# Shaping an antibody against ferrous iron transport protein A

An arginine on a loop of bacterial ferrous iron transport protein A is the landmark of this site: in the starting antibody Fv, a glutamate pairs with its charge while a tyrosine and a tryptophan lie against it. The site also includes a stretch of helix and strands carrying a mix of charged and nonpolar side chains. All structures and binding outcomes here are computed, not measured.

Target sequence: MEKTLEAFEIGESGRVKSVAGEGKIKRRLFDMGITPGAEILMRKRAPLGDPIEVTVRGYELTLRKTEAACVLMTEVKK

Starting antibody: VH: QVQLVQSGAEVKKPGASVKVSCKAFGYTFTSYYMHWVRQAPGQGLEWVGWININGSKTNYAQKFQGRVTMTRDTSISTAYMELSRLRSDDTAVYYCAREGDVSSALAIWGQGTMVTVSS VL: DIQMTQSPSSVSASVGDRVTIACRASESISDFLNWYQQRPGKAPQLLIYAADDLQSGVPSRFSGSGSGTDFTLTINSLQPEDFATYYCQQYLGRDQTFGGGTKLEIK

The predicted pose of the binder on its target:
């Protein structure tokens, strides 16, 4: 099952399949550890749905909705 | 073809430092995290930490915080782990390990470097 | 800090047997669990990632299962080369801790 990280429900996890886009946003995501193969757990969502907080490689990261929309996830589980 | 080759065994006295190198072959060095894992004689595996793809970020296990430094030199495809203020219970084989192509699990391991700390 | 408890610490079995090894996390780690094999005198080798995904090149007699806190590695039809120590590893926590290991001995 594939979907964007933006679409994750709290408690879902999956693995990064690819990161869409070019330039600064993609580089920032890679620097934060959002790289192909990384496993991500959805933790929290702010009251208005943006930003979200995820765990990757033991770190909690805060992502904007637009950043999370660039991240295609596979093997999604709850 | 893909392999990690580590520096040779070291014998150190308590209080000294050691720097272990891990040279990468056969893959794009700057596309993967590198981890370090150690194993004391007759004991289990112990995670030391990781360094990200370009060295801008590290994450060290709490017990090593303040004593370990991980670096990488992309010009020679080599990762390093330096452990300071050595003590006898730091005696272990130290491994570098690269993440997998489709996972963050440790898919490629170096041969290990024995570090012996004795007075 | 997430603690991993492996059981049993050792097991003796015969070629052809089915062996199961358990790993329990002190808190939920979802499926953030890997399994490794280490033969005597060798570096560890990855067997299973994400609890149940078989690493490329690993024989299909190895399988993983579990989610949350309880995980199992199963070896079907044990072979002589499976004599080794097996480790689980969690990677959800800040420290990516290993279990204490399970030594598998051939009778």
């Amino acid at each position: 099952m594939e979907k964007t990280l933006e679409a994750f429900e709290i408690g879902e996890s999956g693995r990064v399949k690819s990161v869409a886009g070019e330039g600064k946003i993609k580089r920032r995501l890679f620097d934060m550890g959002i790289t192909p193969g990384a496993e991500i757990l959805m933790r929290k969502r702010a009251p208005l749905g943006d930003p979200i907080e995820v765990t990757v490689r033991g770190y909690e990261l805060t992502l904007r909705k637009t950043e999370a929309a660039c991240v295609l996830m596979t093997e999604v589980k709850k | 073809q893909v392999q990690l080759v580590q520096s040779g065994a070291e014998v150190k006295k308590p209080g000294a430092s050691v720097k272990v190198s891990c040279k990468a072959f056969g893959y794009t060095f700057t596309s993967y995290y590198m981890h370090w894992v150690r194993q004391a004689p007759g004991q289990g595996l112990e995670w030391v930490g990781w360094i990200n793809i370009n060295g801008s970020k590290t994450n060290y296990a709490q017990k090593f915080q303040g004593r370990v430094t991980m670096t990488r030199d992309t010009s020679i495809s080599t990762a390093y782990m330096e452990l300071s203020r050595l003590r006898s219970d730091d005696t272990a084989v130290y491994y570098c390990a690269r993440e997998g192509d489709v996972s963050s699990a440790l898919a490629i391991w170096g041969q290990g470097t024995m570090v012996t700390v004795s007075s | 800090d997430i603690q991993m408890t492996q059981s049993p610490s050792s097991v003796s079995a015969s070629v052809g047997d089915r062996v199961t090894i358990a790993c329990r996390a002190s808190e939920s780690i979802s499926d953030f669990l890997n399994w490794y094999q280490q033969r005597p005198g060798k570096a560890p080798q990855l067997l299973i990632y994400a609890a149940d995904d078989l690493q490329s090149g690993v024989p299909s007699r190895f399988s993983g299962s579990g989610s949350g806190t309880d995980f199992t590695l199963t070896i079907n039809s044990l072979q002589p080369e499976d004599f080794a120590t097996y480790y689980c590893q969690q990677y959800l926590g800040r420290d990516q801790t290993f279990g204490g290991g399970t030594k598998l001995e051939i009778k």

Numbering runs sequentially along each chain, not by an antibody scheme. I mark antibody residues as heavy or light, and each mutant is built on and compared with the best design so far.

## Light CDR2 and the target's Arg15 and Glu75

The first replacement is light aspartate 53 to histidine. The aspartate forms a salt bridge with target Arg15 but also sits near the like charge of target Glu75. After this replacement, the predicted affinity is higher, and the histidine is carried forward.

Light His53 rests against target Glu75 and hydrogen bonds to it. Elsewhere, heavy Asn52 gains a hydrogen bond to the backbone of target Asp31, while light Asp52 loses its salt bridge to target Lys77. Trading repulsion for a hydrogen bond probably outweighs the lost charge pairing.

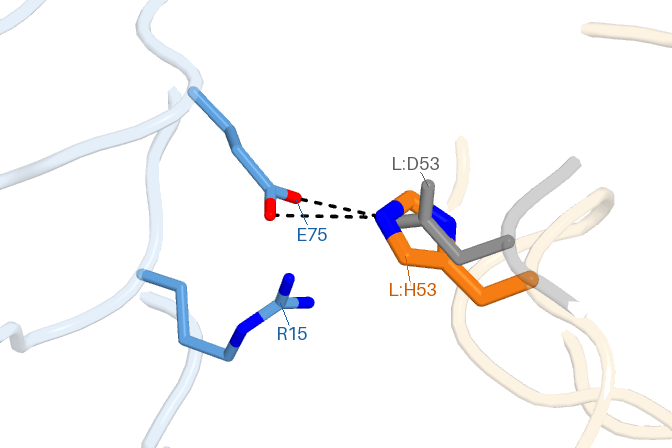
Light aspartate 53 to histidine, with the old side chain in gray, the new one in orange, and target Arg15 and Glu75 in blue. Dashes in these pictures mark polar contacts in a single prediction; the description keeps to bonds found in a majority of the models.

## The aromatic contacts at the target's Arg57 and Glu39

Next is heavy tyrosine 33 to asparagine, in CDR1, where the ring lies against target Gly33 and Arg57. The computed change in binding is a large decrease. The mutant cannot be placed reliably on the target, so there are no new contacts to read, but a short amide is unlikely to cover the surface a ring does.

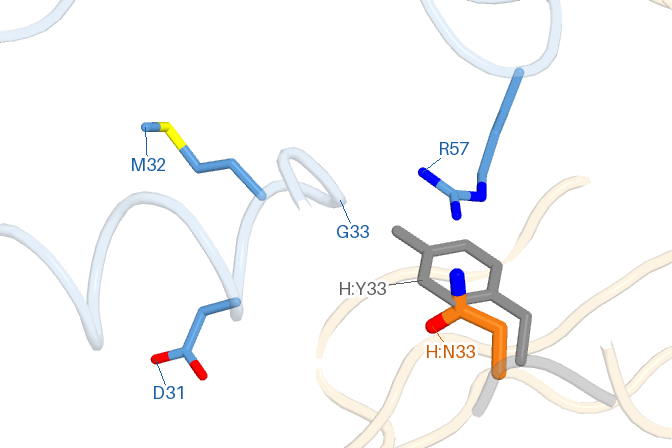
Heavy tyrosine 33 to asparagine, near target Gly33 and Arg57.

In CDR3, light tyrosine 91 to valine comes together with light leucine 92 to tyrosine. The original tyrosine contacts and hydrogen bonds to target Glu39, and the leucine touches target Leu41 and Thr55. This form is predicted to grip the target about as tightly, and it is not kept.

Light Val91 only grazes target Glu39, light Tyr92 meets target Leu41, and heavy Ser104 picks up a hydrogen bond to target Glu39. Heavy Trp50 and heavy Asn52 lose their bonds to the target backbone. Gains and losses may simply cancel.

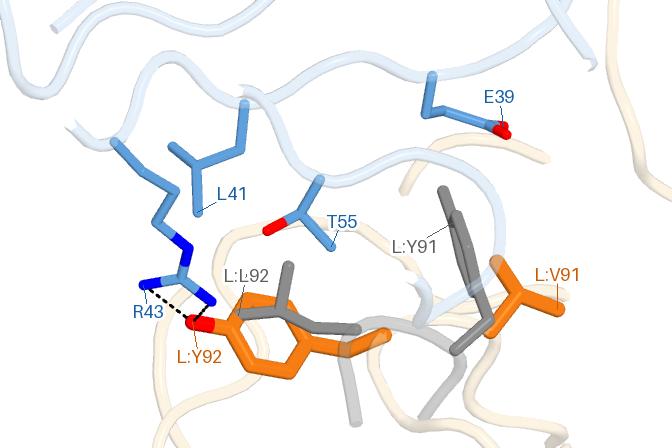
Light tyrosine 91 to valine and light leucine 92 to tyrosine, with target Glu39, Leu41 and Thr55.

Heavy tyrosine 33 to proline returns to the ring beside target Gly33 and Arg57. The modelled affinity is lower. Proline hardly reaches target Arg57, which also loses its backbone hydrogen bond from heavy Trp50 and its close packing with heavy Glu99. The tyrosine may help organize this whole cluster.

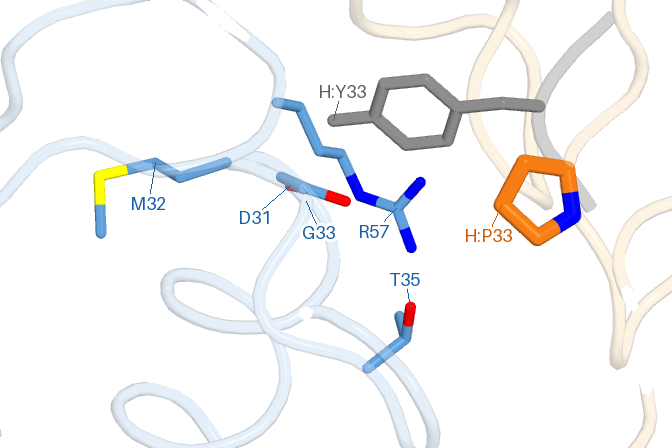
Heavy tyrosine 33 to proline, with target Gly33, Thr35 and Arg57.

## Heavy CDR3 and the CDR2 loops

Heavy serine 103 to phenylalanine changes a CDR3 residue that just brushes target Gly37. Predicted binding shows a large decrease, and no dependable bound arrangement emerges. My inference is that the loop cannot accommodate a ring here, however little the serine touches.

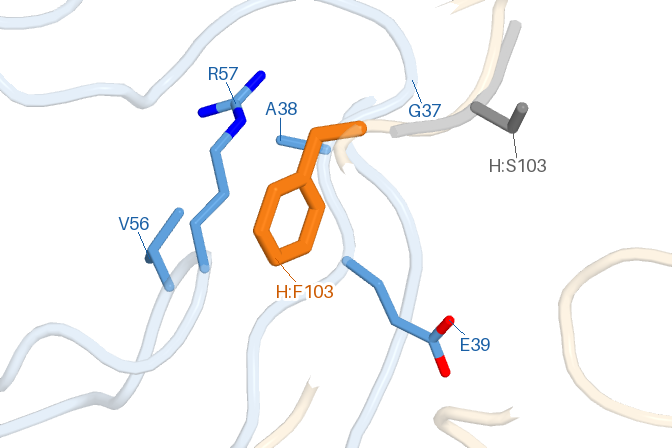
Heavy serine 103 to phenylalanine, overlaid on the earlier design's pose near target Gly37, Ala38 and Arg57.

Now take heavy tryptophan 50 to glutamine, in CDR2. The indole lies against target Arg57 and Tyr59 and hydrogen bonds to the arginine's backbone. The glutamine form is expected to grip far less tightly. It makes only glancing contact with those residues, and the hydrogen bond is gone. Glutamine can donate such a bond, but it probably lacks the breadth and rigidity needed to sit against this surface.

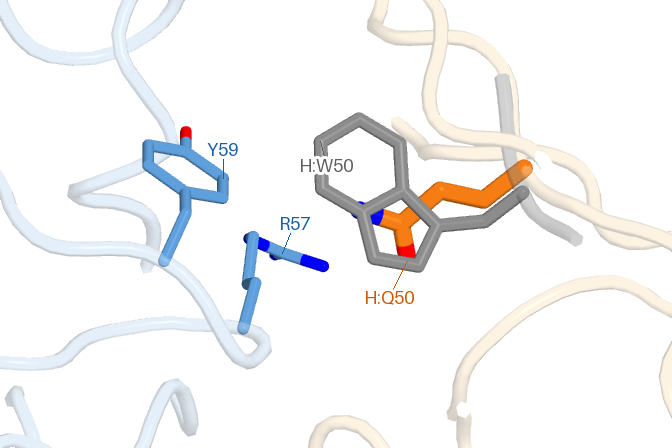
Heavy tryptophan 50 to glutamine, beside target Arg57 and Tyr59.

Light histidine 53 to tryptophan alters the side chain that touches and hydrogen bonds to target Glu75. Afterwards, the predicted affinity is much lower. Tryptophan still leans on the glutamate but makes no hydrogen bond. This charged patch seems to call for a compact, well-aimed polar group more than for ring area.

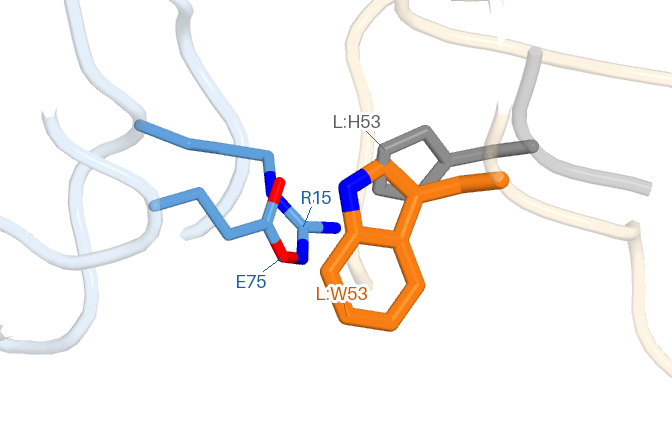
Light histidine 53 to tryptophan, beside target Arg15 and Glu75.

The next mutant combines heavy tyrosine 33 to asparagine with heavy valine 102 to asparagine. The tyrosine contacts target Gly33 and Arg57, and the valine's backbone hydrogen bonds to target Arg15. Computed binding drops sharply, and the pose is too uncertain to interpret. The tyrosine replacement is very costly on its own, so this says little about heavy Val102.

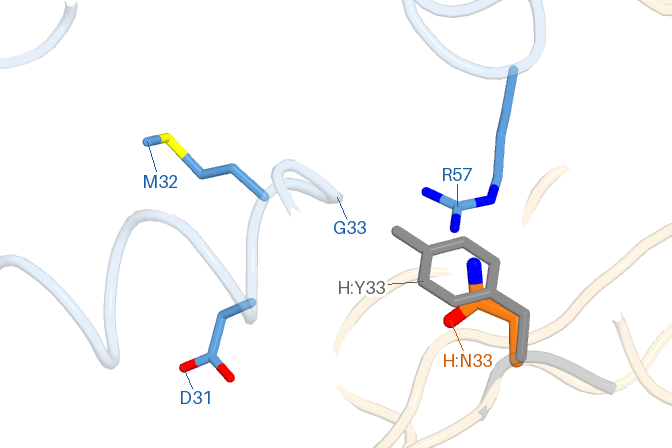
Heavy tyrosine 33 to asparagine, overlaid on the earlier design's pose near target Gly33 and Arg57.

## The target strand from Gly37 to Leu41

Heavy serine 104 to glutamine is paired with light aspartate 31 to histidine, in CDR1. The serine skims target Gly37 and Arg57, while the aspartate forms a salt bridge with target Lys77 and lies close to the negative target Glu39. This form is predicted to grip more tightly, and both replacements join the best design so far.

Heavy Gln104 reaches target Ala38 and hydrogen bonds to the backbone of target Glu39, and light His31 also bonds to that glutamate. The Lys77 salt bridge goes, as does the bond from heavy Trp50 to target Arg57. Longer reach and relief of repulsion are both plausible reasons, and this mutant cannot separate them.

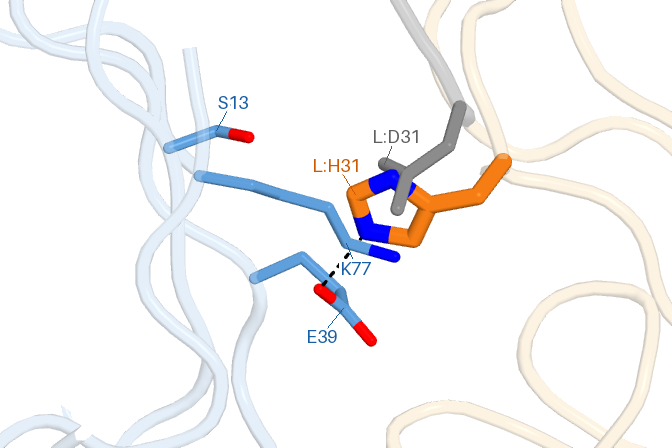
Light aspartate 31 to histidine, with target Ser13, Glu39 and Lys77.

Heavy serine 103 to phenylalanine comes up again on this new background, where the serine lightly touches target Pro36 and Gly37. The modelled affinity is much lower. The ring achieves only faint contact with target Arg15 and Gly37. The light chain gains some packing, but heavy Tyr33 loses its packing and hydrogen bond with target Gly33, and heavy Asn52 loses its bond to target Asp31. Bulk here may lever the heavy chain away from the helix.

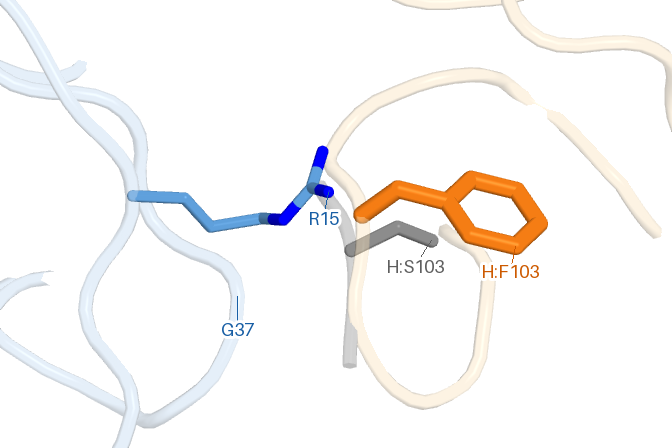
Heavy serine 103 to phenylalanine, beside target Arg15 and Gly37.

Light leucine 92 to phenylalanine changes a residue that by now only grazes target Gly58. The predicted change in binding is an increase, so the phenylalanine stays. Its own contacts, with target Leu41 and Gly58, are too faint to explain the result. Nearby light Arg94 gains a hydrogen bond to the backbone of target Gly58, which suggests an indirect effect on how the loop sits.

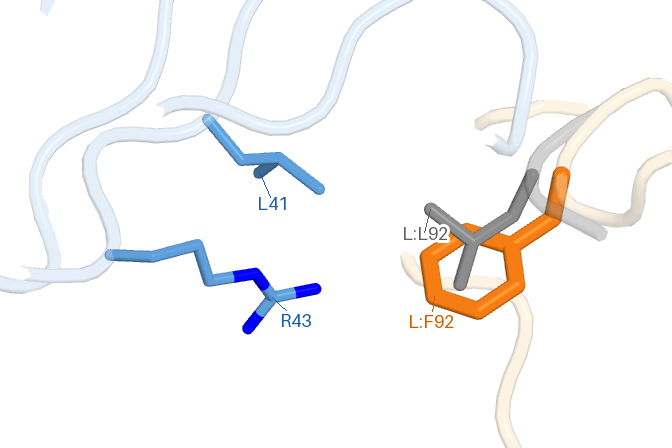
Light leucine 92 to phenylalanine, near target Leu41 and Arg43.

## The target helix and the loop after it

Heavy tyrosine 33 to proline now comes with heavy glycine 100 to tyrosine. In the best design so far, heavy Tyr33 lies against target Gly33 and Arg57 and hydrogen bonds to the backbone of the former, while heavy Gly100 brushes target Pro36. This form is expected to grip far less tightly, and it has no trustworthy pose. A ring added in CDR3 apparently does not make up for the one removed from CDR1.

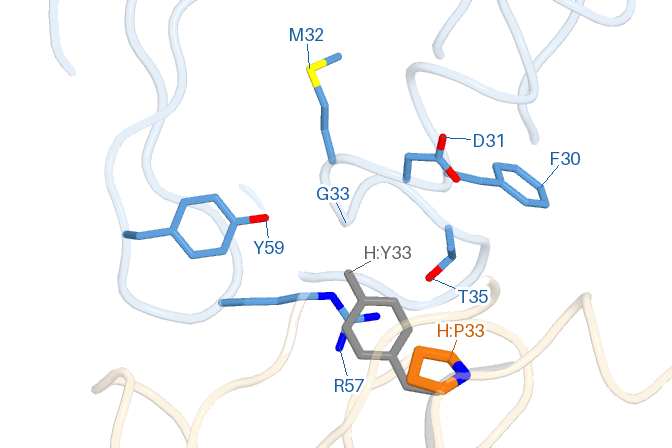
Heavy tyrosine 33 to proline, overlaid on the earlier design's pose near target Phe30, Gly33 and Arg57.

Another pair is heavy tyrosine 33 to glutamate and light phenylalanine 32 to valine. The tyrosine contacts target Gly33 and Arg57, and the phenylalanine covers target Glu39 and Leu41. After these replacements, the predicted affinity is much lower, with no reliable placement. Glutamate could in principle pair with the arginine, but losing both rings likely costs more, in shares that remain unknown.

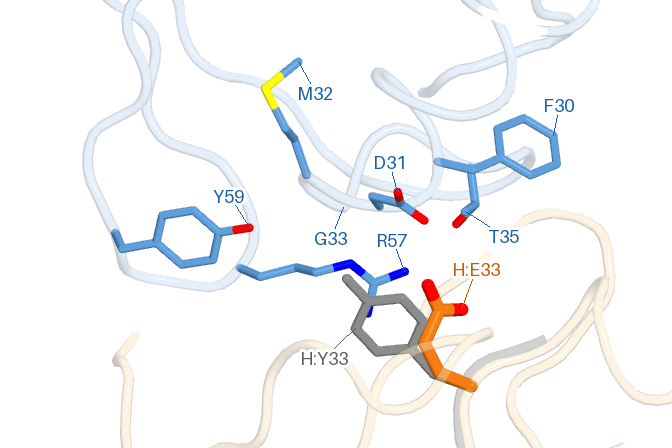
Heavy tyrosine 33 to glutamate, overlaid on the earlier design's pose near target Gly33, Arg57 and Tyr59.

Heavy isoleucine 53 to lysine accompanies heavy glutamine 104 to valine. The isoleucine rests on target Phe30 in the helix, and the glutamine touches target Ala38 and bonds to the backbone of target Glu39. Computed binding shows a large decrease.

The antibody shifts on the target. Lysine scarcely meets target Phe30 and Thr35, and valine keeps the alanine contact without the hydrogen bond. Heavy Tyr33 and heavy Asn52 also lose their bonds to the target backbone. A charge at a nonpolar contact, the missing amide, or both could be responsible.

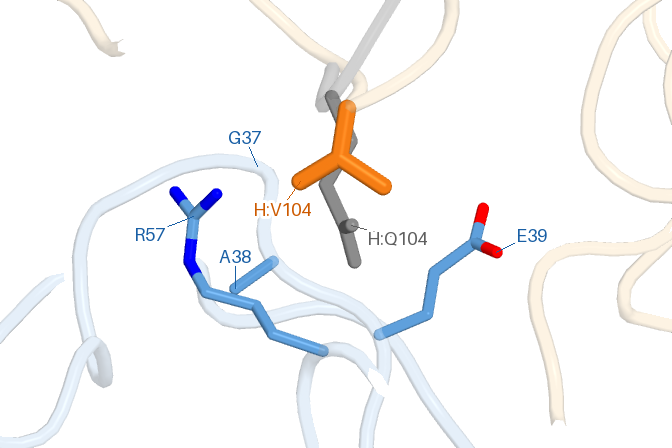
Heavy glutamine 104 to valine, with target Gly37, Ala38 and Glu39.

Heavy asparagine 54 to aspartate is combined with heavy serine 103 to methionine. The asparagine hydrogen bonds to target Asp31, and the serine skims target Arg15 and Gly37. This form is predicted to grip far less tightly, and its position on the target is unresolved. Acid facing acid and extra bulk in CDR3 are both reasonable suspects.

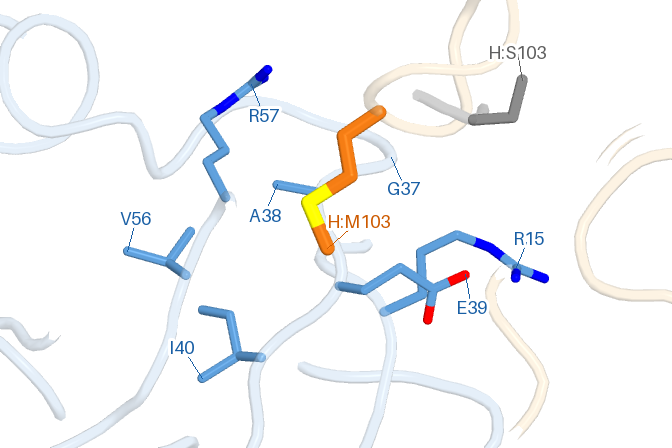
Heavy serine 103 to methionine, overlaid on the earlier design's pose near target Arg15, Gly37 and Glu39.

## The target segment from Arg57 to Tyr59

Heavy glutamate 99 to tyrosine replaces the CDR3 residue that forms the salt bridge with target Arg57. The modelled affinity is much lower, and no convincing complex results. The likely reason is that tyrosine cannot balance the arginine's charge and needs more room in a spot already lined with rings.

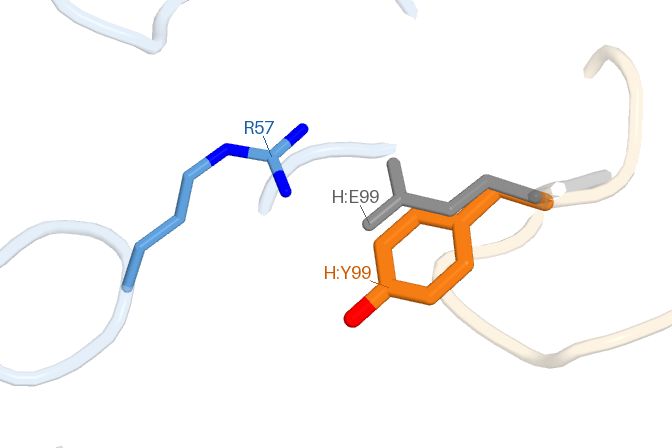
Heavy glutamate 99 to tyrosine, overlaid on the earlier design's pose beside target Arg57.

Heavy tyrosine 33 to alanine comes with light arginine 94 to tyrosine. Heavy Tyr33 contacts target Gly33 and Arg57, while light Arg94 lies along target Gly58 and Tyr59 and bonds to the backbone of the former. Predicted binding falls steeply, leaving no pose firm enough to inspect. Each replacement probably removes both packing and a bond to the target backbone.

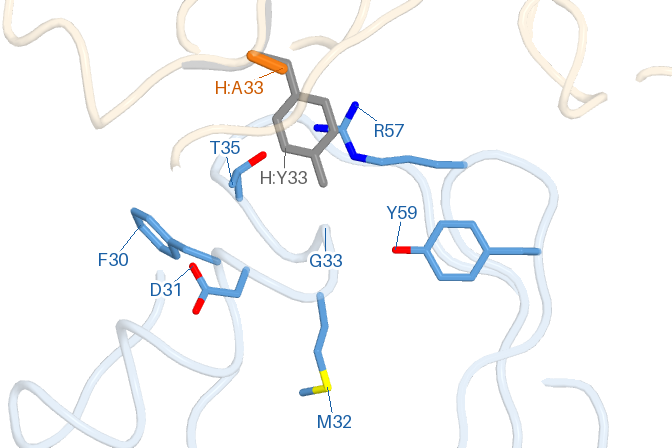
Heavy tyrosine 33 to alanine, overlaid on the earlier design's pose near target Gly33 and Arg57.

Light arginine 94 to tyrosine, by itself, isolates the position facing target Gly58 and Tyr59. This form is expected to grip less tightly. The tyrosine only brushes target Gly58, and a new bond from heavy Tyr33 to the backbone of target Phe30 does not compensate. Arginine's long, flexible side chain probably reaches the backbone where a stiff ring cannot. The loss is milder than in the previous mutant, suggesting that the alanine there does harm of its own.

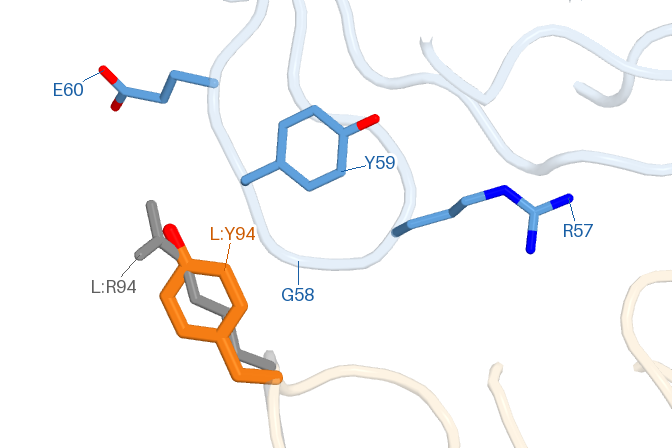
Light arginine 94 to tyrosine, with target Arg57, Gly58 and Tyr59.

## The whole interface

The best design overall carries light aspartate 53 to histidine, heavy serine 104 to glutamine, light aspartate 31 to histidine and light leucine 92 to phenylalanine. It is predicted to bind far better than the starting antibody, and its interface is modelled with confidence.

Final antibody: VH: QVQLVQSGAEVKKPGASVKVSCKAFGYTFTSYYMHWVRQAPGQGLEWVGWININGSKTNYAQKFQGRVTMTRDTSISTAYMELSRLRSDDTAVYYCAREGDVSQALAIWGQGTMVTVSS VL: DIQMTQSPSSVSASVGDRVTIACRASESISHFLNWYQQRPGKAPQLLIYAADHLQSGVPSRFSGSGSGTDFTLTINSLQPEDFATYYCQQYFGRDQTFGGGTKLEIK

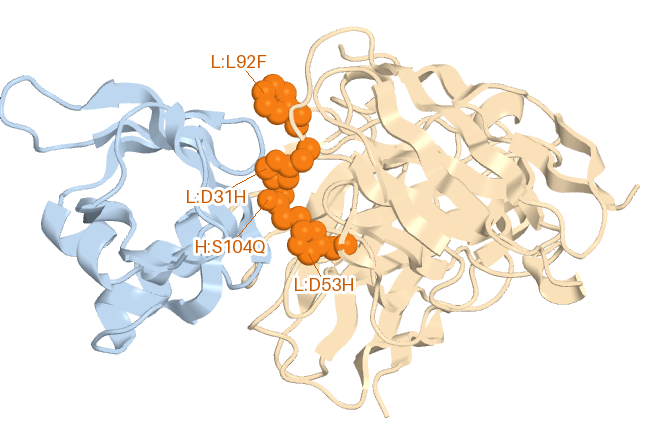
The final complex, with the target in pale blue, the antibody in pale orange and the side chains that differ from the start as orange spheres.

Around target Arg57 and Tyr59, the predictions favor aromatic packing plus a countercharge: heavy Tyr33, heavy Trp50 and heavy Glu99, with light Arg94 bonding to the backbone of target Gly58. Phenylalanine at light 92 appears to support that bond.

Opposite target Glu75, they favor histidine at light 53 over an acid or a bulky tryptophan, and in the final model it hydrogen bonds to target Arg15 as well. At target Glu39 they favor the hydrogen bond donors light His31 and heavy Gln104, as a pair. Nonpolar heavy Ile53 and neutral heavy Asn54 on the helix, and light Phe32 on the strand, look worth keeping, though that evidence comes only from combined replacements.

The predictions argue against stripping the rings or the acid from around target Arg57, facing the target's acidic residues with more acids, and putting a large side chain at heavy 103.